# Tuning an antibody Fv against a PepSY domain-containing protein

The target, a PepSY domain-containing protein from Phyllobacteriaceae: MRQMLIALAATAGFTAAAFAQPPRDARPLSEILATIEASGDVAYFDEVEWDSDGYWEIEYYRADGGKVKIDVDPVSGETRR

The starting Fv: VH: EVQLVESGGGLVQPGGSLRLSCAASGFTFGILVVHWVRQAPGKGLEWVASIVPQSGRKSYADSVKGRFTISADTSKNTAYLQMNSLRAEDTAVYYCARREEDLVDYWGQGTLVTVSS VL: DIQMTQSPSSLSASVGDRVTITCRASQSVLFFLAWYQQKPGKAPKLLIYSADDLESGVPSRFSGSRSGTDFTLTISSLQPEDFATYYCQQDFSLRWTFGQGTKVEIK

The two are predicted to dock like this:
């Protein structure tokens, strides 16, 4: 599967610094999700979305029904919150 | 309004058994997650076990694995810790902690377990 | 398991002092870090959850912050009722781990 996020025309105005897709040296999304699943407290992922500000926006539910929304740096795999 | 009450503590000889109970009332939802945490006299907090009743998932600290069994009876809104092959180092106040839906954990008052000859 | 290294083990302070306690996780716990206060003979009381969210009823002089795997509890102006032992705890995993505690004593 190609990794290109099709946010193509939306960034053409002047947001050239915006990131239409993850950088070439990004970690695979599957690795980022696996790190979260390794907590042992994921019921399911509700939303996984590339944000043009340069990060993954991930929403998931914990086993207790609590909803978690985090922003993840695609290169380092660290959360911004 | 929300209450967690531990019970079942007491004095027991090494090698003995006890069953602790954590009865809950006032929670909006049934049992979501229950944790047992213990604190030896003058020491810090040590996690012991957790259960997610809906999935049946259980986890144990290495110090108690094979000796302790966590369980829950959702119809009675009660969790249990069966403690077998007790040792002197298991002497502690045992707390149950239980999550409300907003990621806030409620704690009971604790029940003392003393393992001594 | 995830190790939580808490510092300092104890400190002495006066009423009105700013107090800072730190906690470092051995691996990422995202923002799933709680701070508890415990007084002798009592159950731990939740102060901060999710690294920087103040629990209902907790005075605003308490605050939490996060930088990567480093977490800080701050008491901006210590009050007489704040002399207690404080614990950090990660709940990223069902296998909870706690820091060893920080005892805050009156100078």
């Amino acid at each position: 599967m190609r990794q290109m996020l099709i946010a193509l025309a939306a960034t053409a105005g002047f947001t050239a610094a915006a990131f239409a897709q993850p950088p070439r040296d990004a970690r695979p999304l599957s690795e980022i999700l696996a790190t979260i699943e390794a907590s042992g407290d994921v019921a399911y992922f509700d939303e996984v979305e590339w944000d043009s500000d340069g990060y993954w926006e991930i929403e998931y539910y914990r086993a207790d029904g609590g909803k978690v929304k985090i922003d993840v740096d695609p290169v380092s795999g660290e959360t911004r919150r | 309004e929300v209450q967690l009450v531990e019970s079942g503590g007491g004095l027991v000889q090494p090698g003995g058994s006890l069953r602790l109970s954590c009865a809950a009332s006032g929670f909006t939802f049934g049992i979501l997650v229950v944790h047992w945490v213990r604190q030896a006299p003058g020491k810090g907090l040590e996690w012991v076990a957790s259960i997610v009743p809906q999935s049946g998932r259980k986890s144990y600290a290495d110090s108690v694995k094979g000796r302790f069994t966590i369980s829950a009876d959702t119809s009675k809104n009660t969790a249990y810790l069966q403690m077998n092959s007790l040792r002197a180092e298991d002497t502690a106040v045992y707390y149950c902690a239980r999550r409300e839906e907003d990621l806030v954990d409620y704690w009971g008052q604790g029940t003392l377990v003393t393992v001594s000859s | 398991d995830i190790q939580m290294t808490q510092s300092p083990s104890s400190l002495s302070a006066s009423v009105g002092d700013r107090v800072t306690i730190t906690c470092r996780a051995s691996q990422s716990v995202l923002f799933f870090l709680a701070w508890y206060q415990q007084k002798p003979g009592k159950a731990p009381k939740l102060l901060i959850y999710s690294a920087d969210d103040l629990e209902s009823g907790v005075p605003s002089r308490f605050s939490g912050s996060r930088s990567g795997t480093d977490f800080t509890l701050t008491i901006s102006s210590l009050q007489p009722e704040d002399f207690a032992t404080y614990y950090c705890q990660q709940d990223f995993s069902l296998r909870w781990t706690f820091g060893q505690g920080t005892k805050v004593e009156i100078k």

The site covered a helical stretch of the target (Thr35 to Ser39), the following loop (Gly40, Asp41), strands bearing Tyr60, Arg62, Val68 and Ile70, the turn at Ala63 and Asp64, and the end of the chain around Thr79 and Arg81. Antibody residues are marked HC or LC, for heavy or light chain, and numbered sequentially along each chain. Residues without a prefix belong to the target.

All structures and binding outcomes here were computed, with no affinity measurements behind them. Each mutant was built from and compared with the working design, the best one up to that point.

## CDR-H2 and its neighbours

The first mutant combined HC Gln54 to Arg, HC Leu103 to Tyr and LC Ser93 to Thr. The glutamine had no lasting target contact, the leucine grazed Arg62 and Asp64, and the serine brushed Ser39. This mutant was predicted to bind worse. It could not be placed reliably on the target, leaving the responsible replacement unclear.

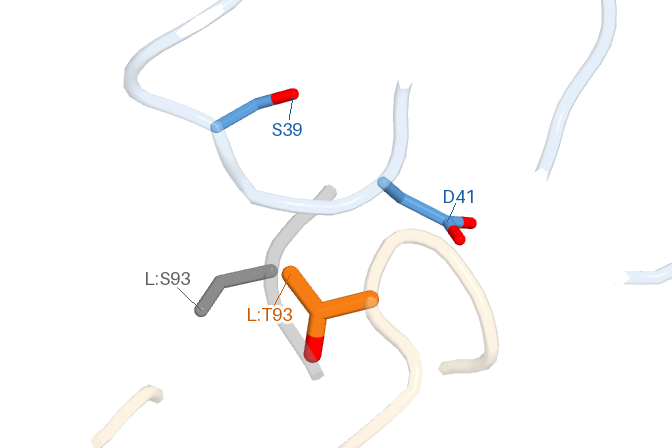
LC Ser93 to Thr beside Ser39 and Asp41, with the old side chain in gray, the new one in orange and target residues in blue. Here and below, any dashes link polar atoms that lie close in one sampled model; a bond that most other predictions lack is treated as absent in the text.

HC Gln54 to Arg, at that non-contacting CDR-H2 position, was then tested alone. Predicted binding was about unchanged, and it was not kept. The arginine found no steady partner either, while HC Arg99 lost its salt bridge to Asp64. The first mutant's decline therefore probably involved its other replacements.

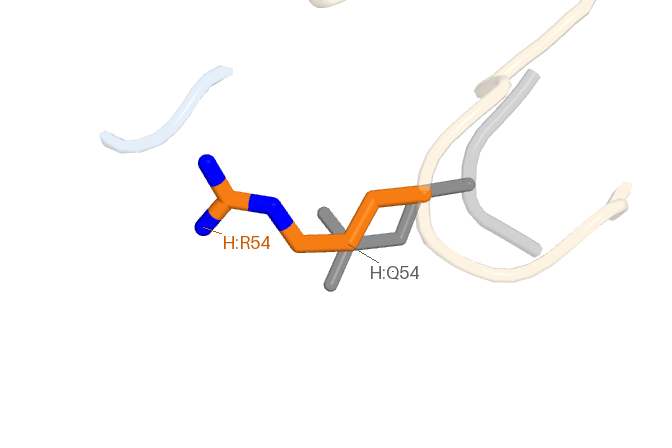
HC Gln54 to Arg, with no target residue close enough to draw.

Next, HC Val33 to Ala joined HC Gln54 to Arg and HC Leu103 to Tyr. Of the old residues, only the valine packed firmly against the target, at Asp64. The result was a poorer predicted binder with an uncertain binding mode. Both triple mutants shared the tyrosine, so extra bulk near Arg62 and Asp64 was a suspect, although it was never tested alone.

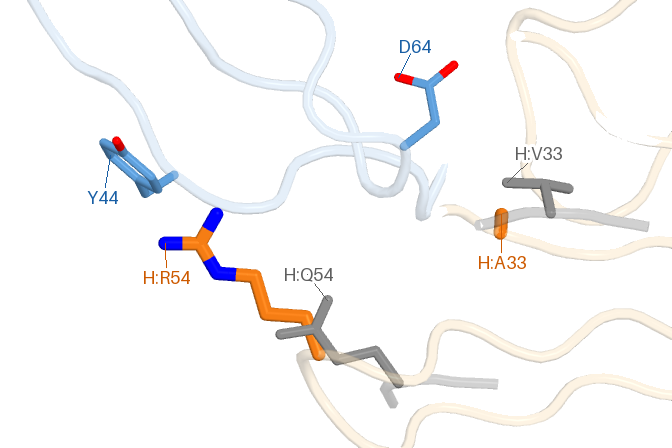
HC Val33 to Ala and HC Gln54 to Arg, shown with Tyr44 and Asp64.

HC Val52 to Trp enlarged a CDR-H2 residue that rested against Ala63. This replacement was expected to reduce affinity, and no dependable complex emerged. A compact valine can sit close to a turn, whereas an indole ring may have been too large for the space.

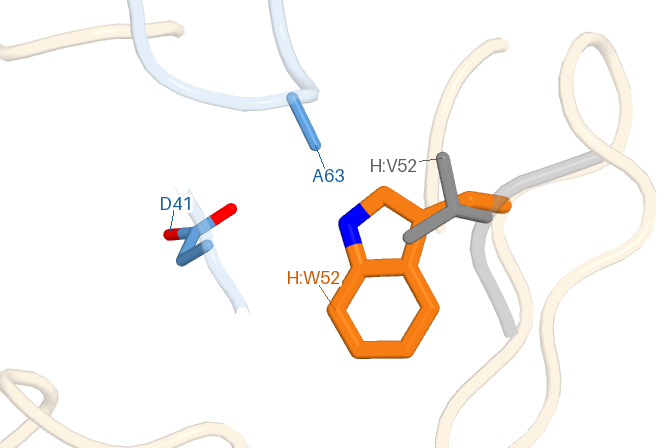
HC Val52 to Trp, laid onto the earlier design's pose near Asp41 and Ala63.

## CDR-L3 and the surrounding contacts

Another mutant carried HC Arg99 to Lys, LC Asp91 to Gly and LC Leu94 to Phe. The arginine formed a salt bridge with Asp64, despite lying near the like-charged Arg62. The aspartate made a backbone hydrogen bond to Arg62, and the leucine packed against Asp41. Together the replacements were predicted to diminish binding, and the model gave no trustworthy arrangement. Lysine keeps the charge but offers fewer hydrogen-bonding options, glycine loosens a loop, and phenylalanine needs more room. Any of these could have mattered.

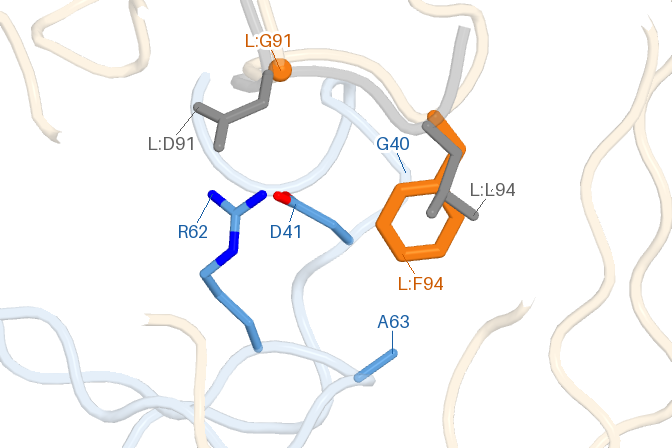
LC Leu94 to Phe and LC Asp91 to Gly, shown with Gly40, Asp41, Arg62 and Ala63.

Serines went in with LC Leu30 to Ser, LC Asp91 to Ser and LC Phe92 to Ser. The original residues met Thr79, Arg62 and Ser39, respectively. This was a poorer predicted binder, whose position on the target remained unresolved. Removing two large hydrophobic side chains and an acid near Arg62 plausibly cost both packing and charge complementarity.

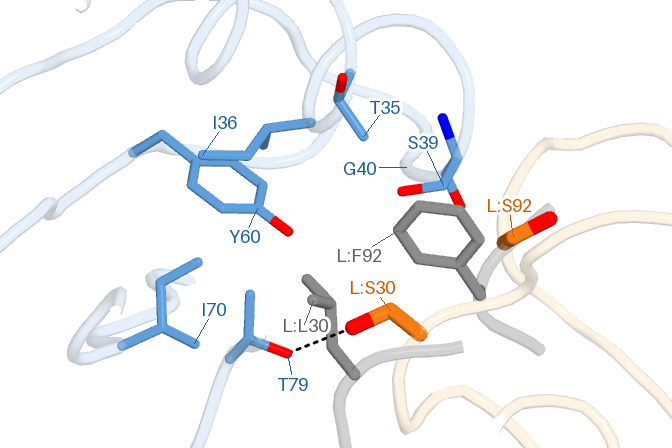
LC Phe92 to Ser and LC Leu30 to Ser, with target residues including Ile36, Ser39, Tyr60, Ile70 and Thr79.

Back in CDR-H2, HC Gln54 to Ser shortened the side chain that lacked a steady partner. It made no appreciable difference to predicted binding and was set aside. The serine just reached Ala63, and LC Phe92 picked up packing against Ile36. Position 54 appeared tolerant, as peripheral positions often are.

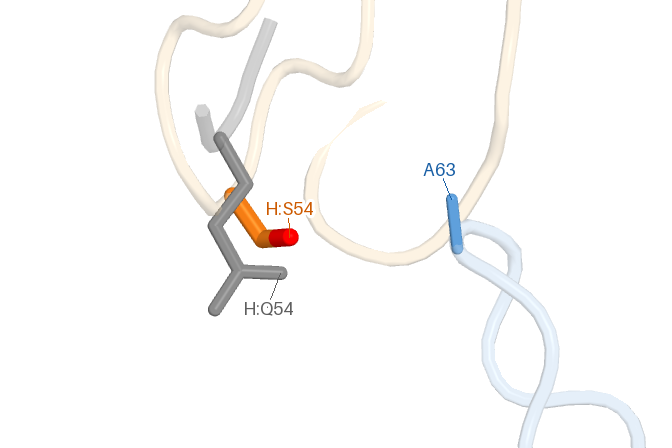
HC Gln54 to Ser next to Ala63.

## Around Arg81 and the target's strands

LC Asp53 to Ser removed one of the CDR-L2 carboxylates paired with Arg81. The mutant was predicted to bind worse, and its docking was too uncertain to read contacts from. Serine offers neither a negative charge nor much surface to lay against an arginine, which may explain the loss.

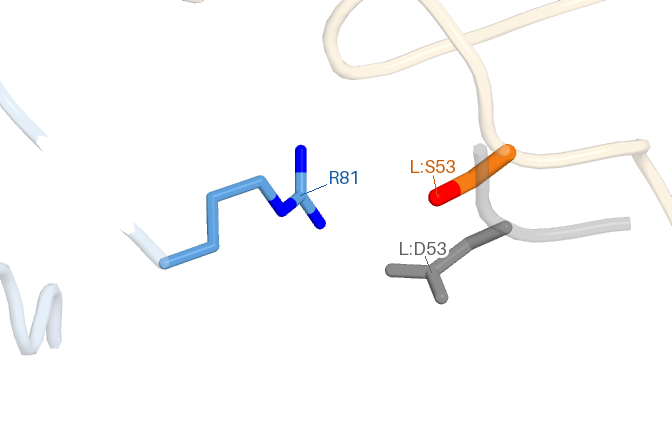
LC Asp53 to Ser near Arg81.

HC Glu101 to Asp came together with LC Leu30 to Ala and LC Asp91 to Gly. The glutamate only skimmed Gly66, while the leucine packed on Thr79 and the aspartate bonded to Arg62. Predicted binding was far worse, with no credible pose. Every mutant that altered LC Asp91 had now declined, as had both that shrank LC Leu30. That suggested both residues were useful, without isolating either.

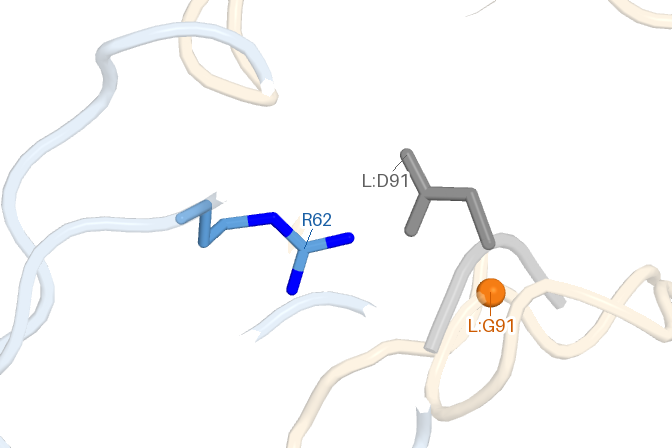
LC Asp91 to Gly near Arg62.

HC Leu32 to Arg, LC Asp52 to Tyr and LC Phe92 to Thr changed separate parts of the interface. The leucine lay against Asp64, the aspartate formed a salt bridge with Arg81, and the phenylalanine covered Ser39. The combination was expected to reduce affinity greatly, and no convincing complex was obtained. An arginine near Asp64 might look attractive, but any benefit may have been outweighed by the loss of an ion pair and hydrophobic packing.

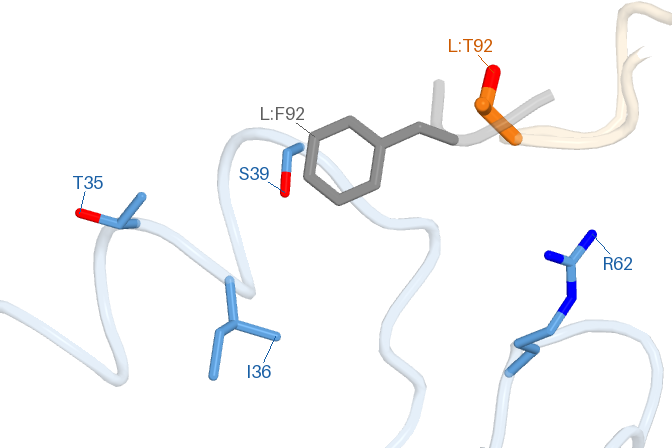
LC Phe92 to Thr among Thr35, Ile36, Ser39 and Arg62.

## The CDR1 loops

HC Ile31 to Val, HC Val33 to Ala and LC Phe32 to Leu each trimmed a hydrophobic side chain. The isoleucine had no persistent contact, the valine packed on Asp64, and the phenylalanine lay against Arg62 and Val68. This mutant was predicted to bind far better and became the working design.

HC Val31 stayed clear of the target, HC Ala33 still packed on Asp64, and LC Leu32 retained Val68 but no longer packed on Arg62. Nearby, LC Leu30 gained contacts with Tyr60 and Ile70, and LC Arg66 hydrogen-bonded to the backbone of Thr79. HC Arg57 lost its packing on Gly40. Smaller side chains may have let CDR-L1 settle against the hydrophobic strand surface. Credit belonged to the set, especially since HC Ala33 had also appeared in a poorer predicted binder.

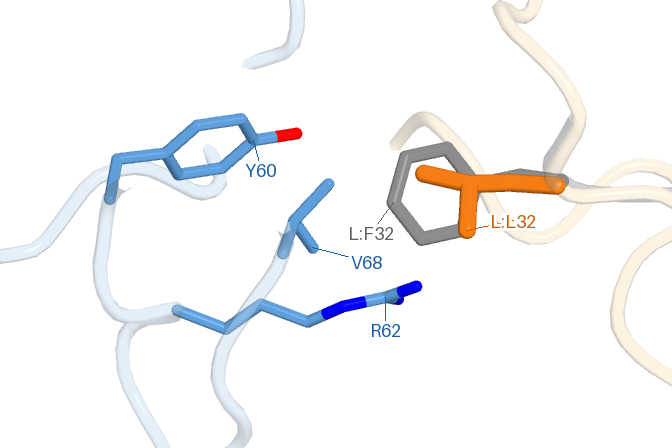
LC Phe32 to Leu beside Tyr60, Arg62 and Val68.

HC Gln54 to Arg was tried again on this background, where the glutamine still lacked a stable contact. This time it was predicted to boost binding, and it was carried forward. The arginine had no steady partner, so the contacts did not explain the gain. Its effect evidently depended on the rest of the design.

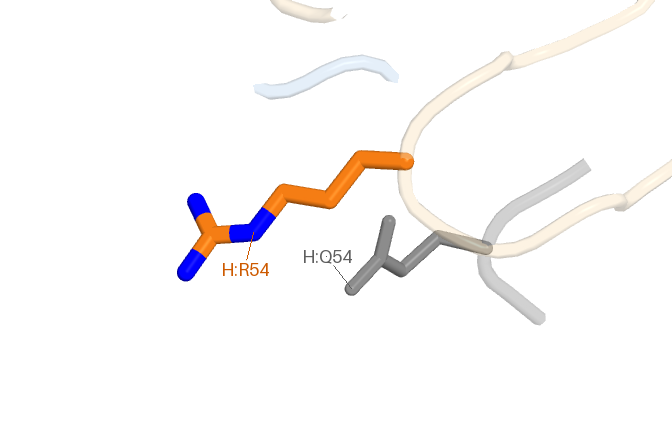
HC Gln54 to Arg, with no target residue within drawing range.

The next mutant combined HC Val31 to Leu, LC Leu30 to Val and LC Arg95 to Tyr. In the current model, the valine grazed Asp64, the leucine packed against Ile36 and Ile70, and the arginine lightly touched Asp41. It was a much poorer predicted binder and could not be positioned with confidence. A shorter side chain at LC 30 may have fallen short of the hydrophobic patch, consistent with the serine and alanine mutants, though the other replacements could have contributed.

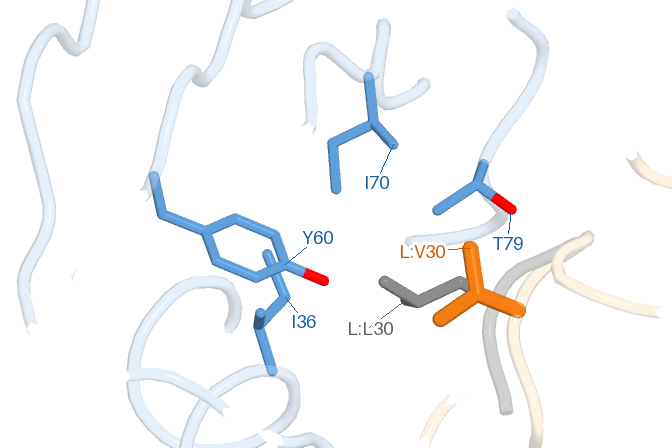
LC Leu30 to Val facing Ile36, Tyr60, Ile70 and Thr79.

## Polar contacts and the rim

LC Ser93 to Thr was now tested alone. In this working design, the serine hydrogen-bonded to Asp41 and to the backbone of Ser39. The replacement was predicted to diminish binding. Threonine packed against Ser39 but made neither bond, perhaps because its extra methyl group kept the hydroxyl from lining up.

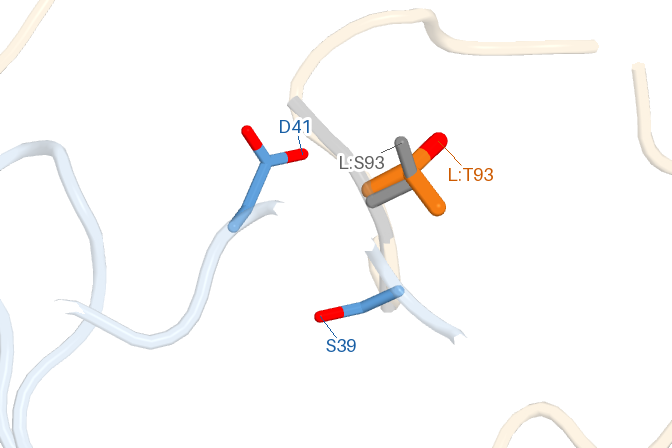
LC Ser93 to Thr at Ser39 and Asp41.

HC Gly30 to Asn added a side chain at a CDR-H1 position with no regular target contact. It was expected to enhance affinity and joined the working design. The asparagine made no steady contact itself, but salt bridges seen in the starting design returned, between HC Arg99 and Asp64 and between LC Asp52 and Arg81. Replacing a flexible glycine may have steadied the loop, though the contacts showed no direct link.

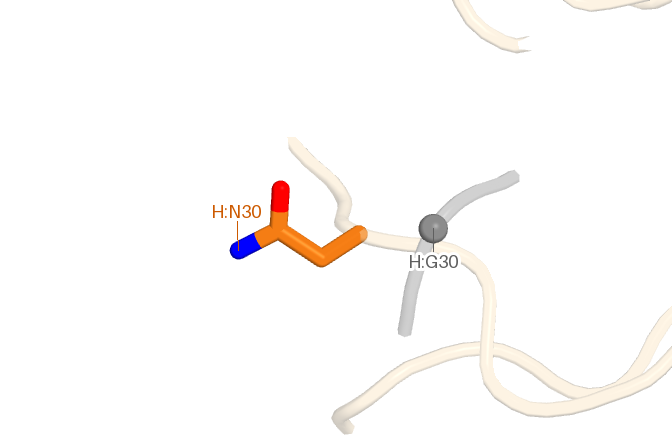
HC Gly30 to Asn, with the old binder laid onto the new pose and no target residue near enough to draw.

LC Asp53 to Trp put a large aromatic in place of an acid that formed a salt bridge with Arg81. Predicted binding stayed about level, so the aspartate was retained. Tryptophan packed against Arg81, LC Phe31 exchanged its Thr79 contact for Arg80, and LC Arg66 gained a hydrogen bond to Thr79. Aromatic rings can lie favorably against arginine, so this packing may have compensated for the lost charge in a way serine could not.

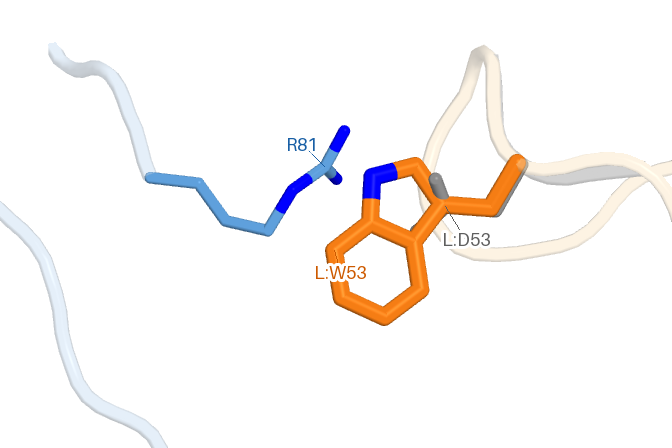
LC Asp53 to Trp alongside Arg81.

HC Arg57 to Glu, LC Ser28 to Arg and LC Ser93 to Arg all changed charge. HC Arg57 formed a salt bridge with Asp41, hydrogen-bonded to the backbone of Gly40 and packed on Ala63. LC Ser28 brushed Thr35, and LC Ser93 bonded to Ser39 and Asp41. This mutant was predicted to bind far worse.

HC Glu57 kept only a faint touch on Ala63. LC Arg28 reached the backbone of Gly77, while LC Arg93 kept the Ser39 bond but merely packed on Asp41. LC Phe92 shifted from Ile36 and Ala38 toward Gly40, and LC Leu94 lost its packing on Asp41. Dismantling the network around Asp41 was a likely cause, with charge reversal at HC 57 a suspect that was not isolated.

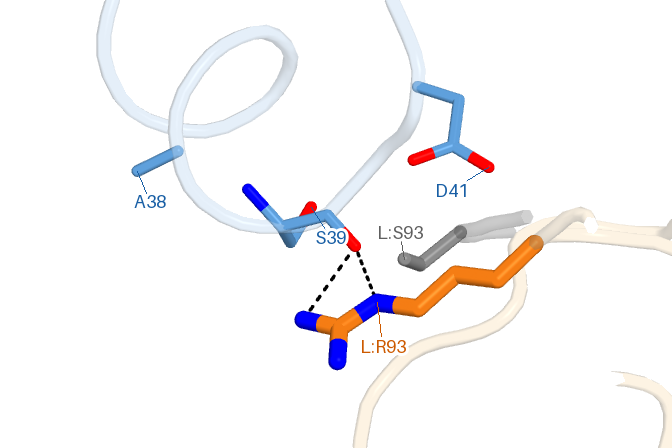
LC Ser93 to Arg near Ala38, Ser39 and Asp41.

## What the target wants from a binder

The best design carried HC Gly30 to Asn, HC Ile31 to Val, HC Val33 to Ala, HC Gln54 to Arg and LC Phe32 to Leu. It was predicted to bind far better than the starting Fv, with a confidently modelled interface.

Its sequence: VH: EVQLVESGGGLVQPGGSLRLSCAASGFTFNVLAVHWVRQAPGKGLEWVASIVPRSGRKSYADSVKGRFTISADTSKNTAYLQMNSLRAEDTAVYYCARREEDLVDYWGQGTLVTVSS VL: DIQMTQSPSSLSASVGDRVTITCRASQSVLFLLAWYQQKPGKAPKLLIYSADDLESGVPSRFSGSRSGTDFTLTISSLQPEDFATYYCQQDFSLRWTFGQGTKVEIK

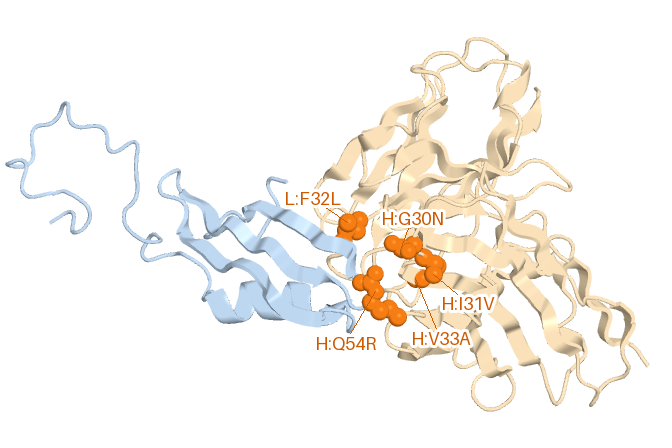
The whole final complex, with the target in pale blue, the binder in pale orange and side chains that differ from the start as orange spheres.

The predictions favored well-fitted hydrophobic side chains over the helix and strands. LC Leu30 reached Ile36, Tyr60 and Ile70, LC Phe31 and LC Leu32 covered Val68, and LC Phe92 lay along Ile36, Ala38 and Ser39. At the Ala63 and Asp64 turn, the modelled fit used aliphatic residues: HC Leu32, HC Val52 and LC Leu94.

Around this packing, the predictions favored complementary charges. HC Arg57 paired with Asp41, HC Arg99 with Asp64, LC Asp91 with Arg62, and LC Asp52 and LC Asp53 with Arg81, although tryptophan served about as well at LC 53. Serine suited LC 93, where it bonded to both Ser39 and Asp41.

Single replacements argued against tryptophan at HC 52, serine at LC 53 and threonine at LC 93. Combined mutants gave less certain warnings against shrinking LC Leu30 or LC Phe92, removing LC Asp91, enlarging HC Leu103 or reversing the charge of HC Arg57. The predictions also favored HC Asn30 and, in the later background, HC Arg54, so positions without steady target contacts were worth testing too.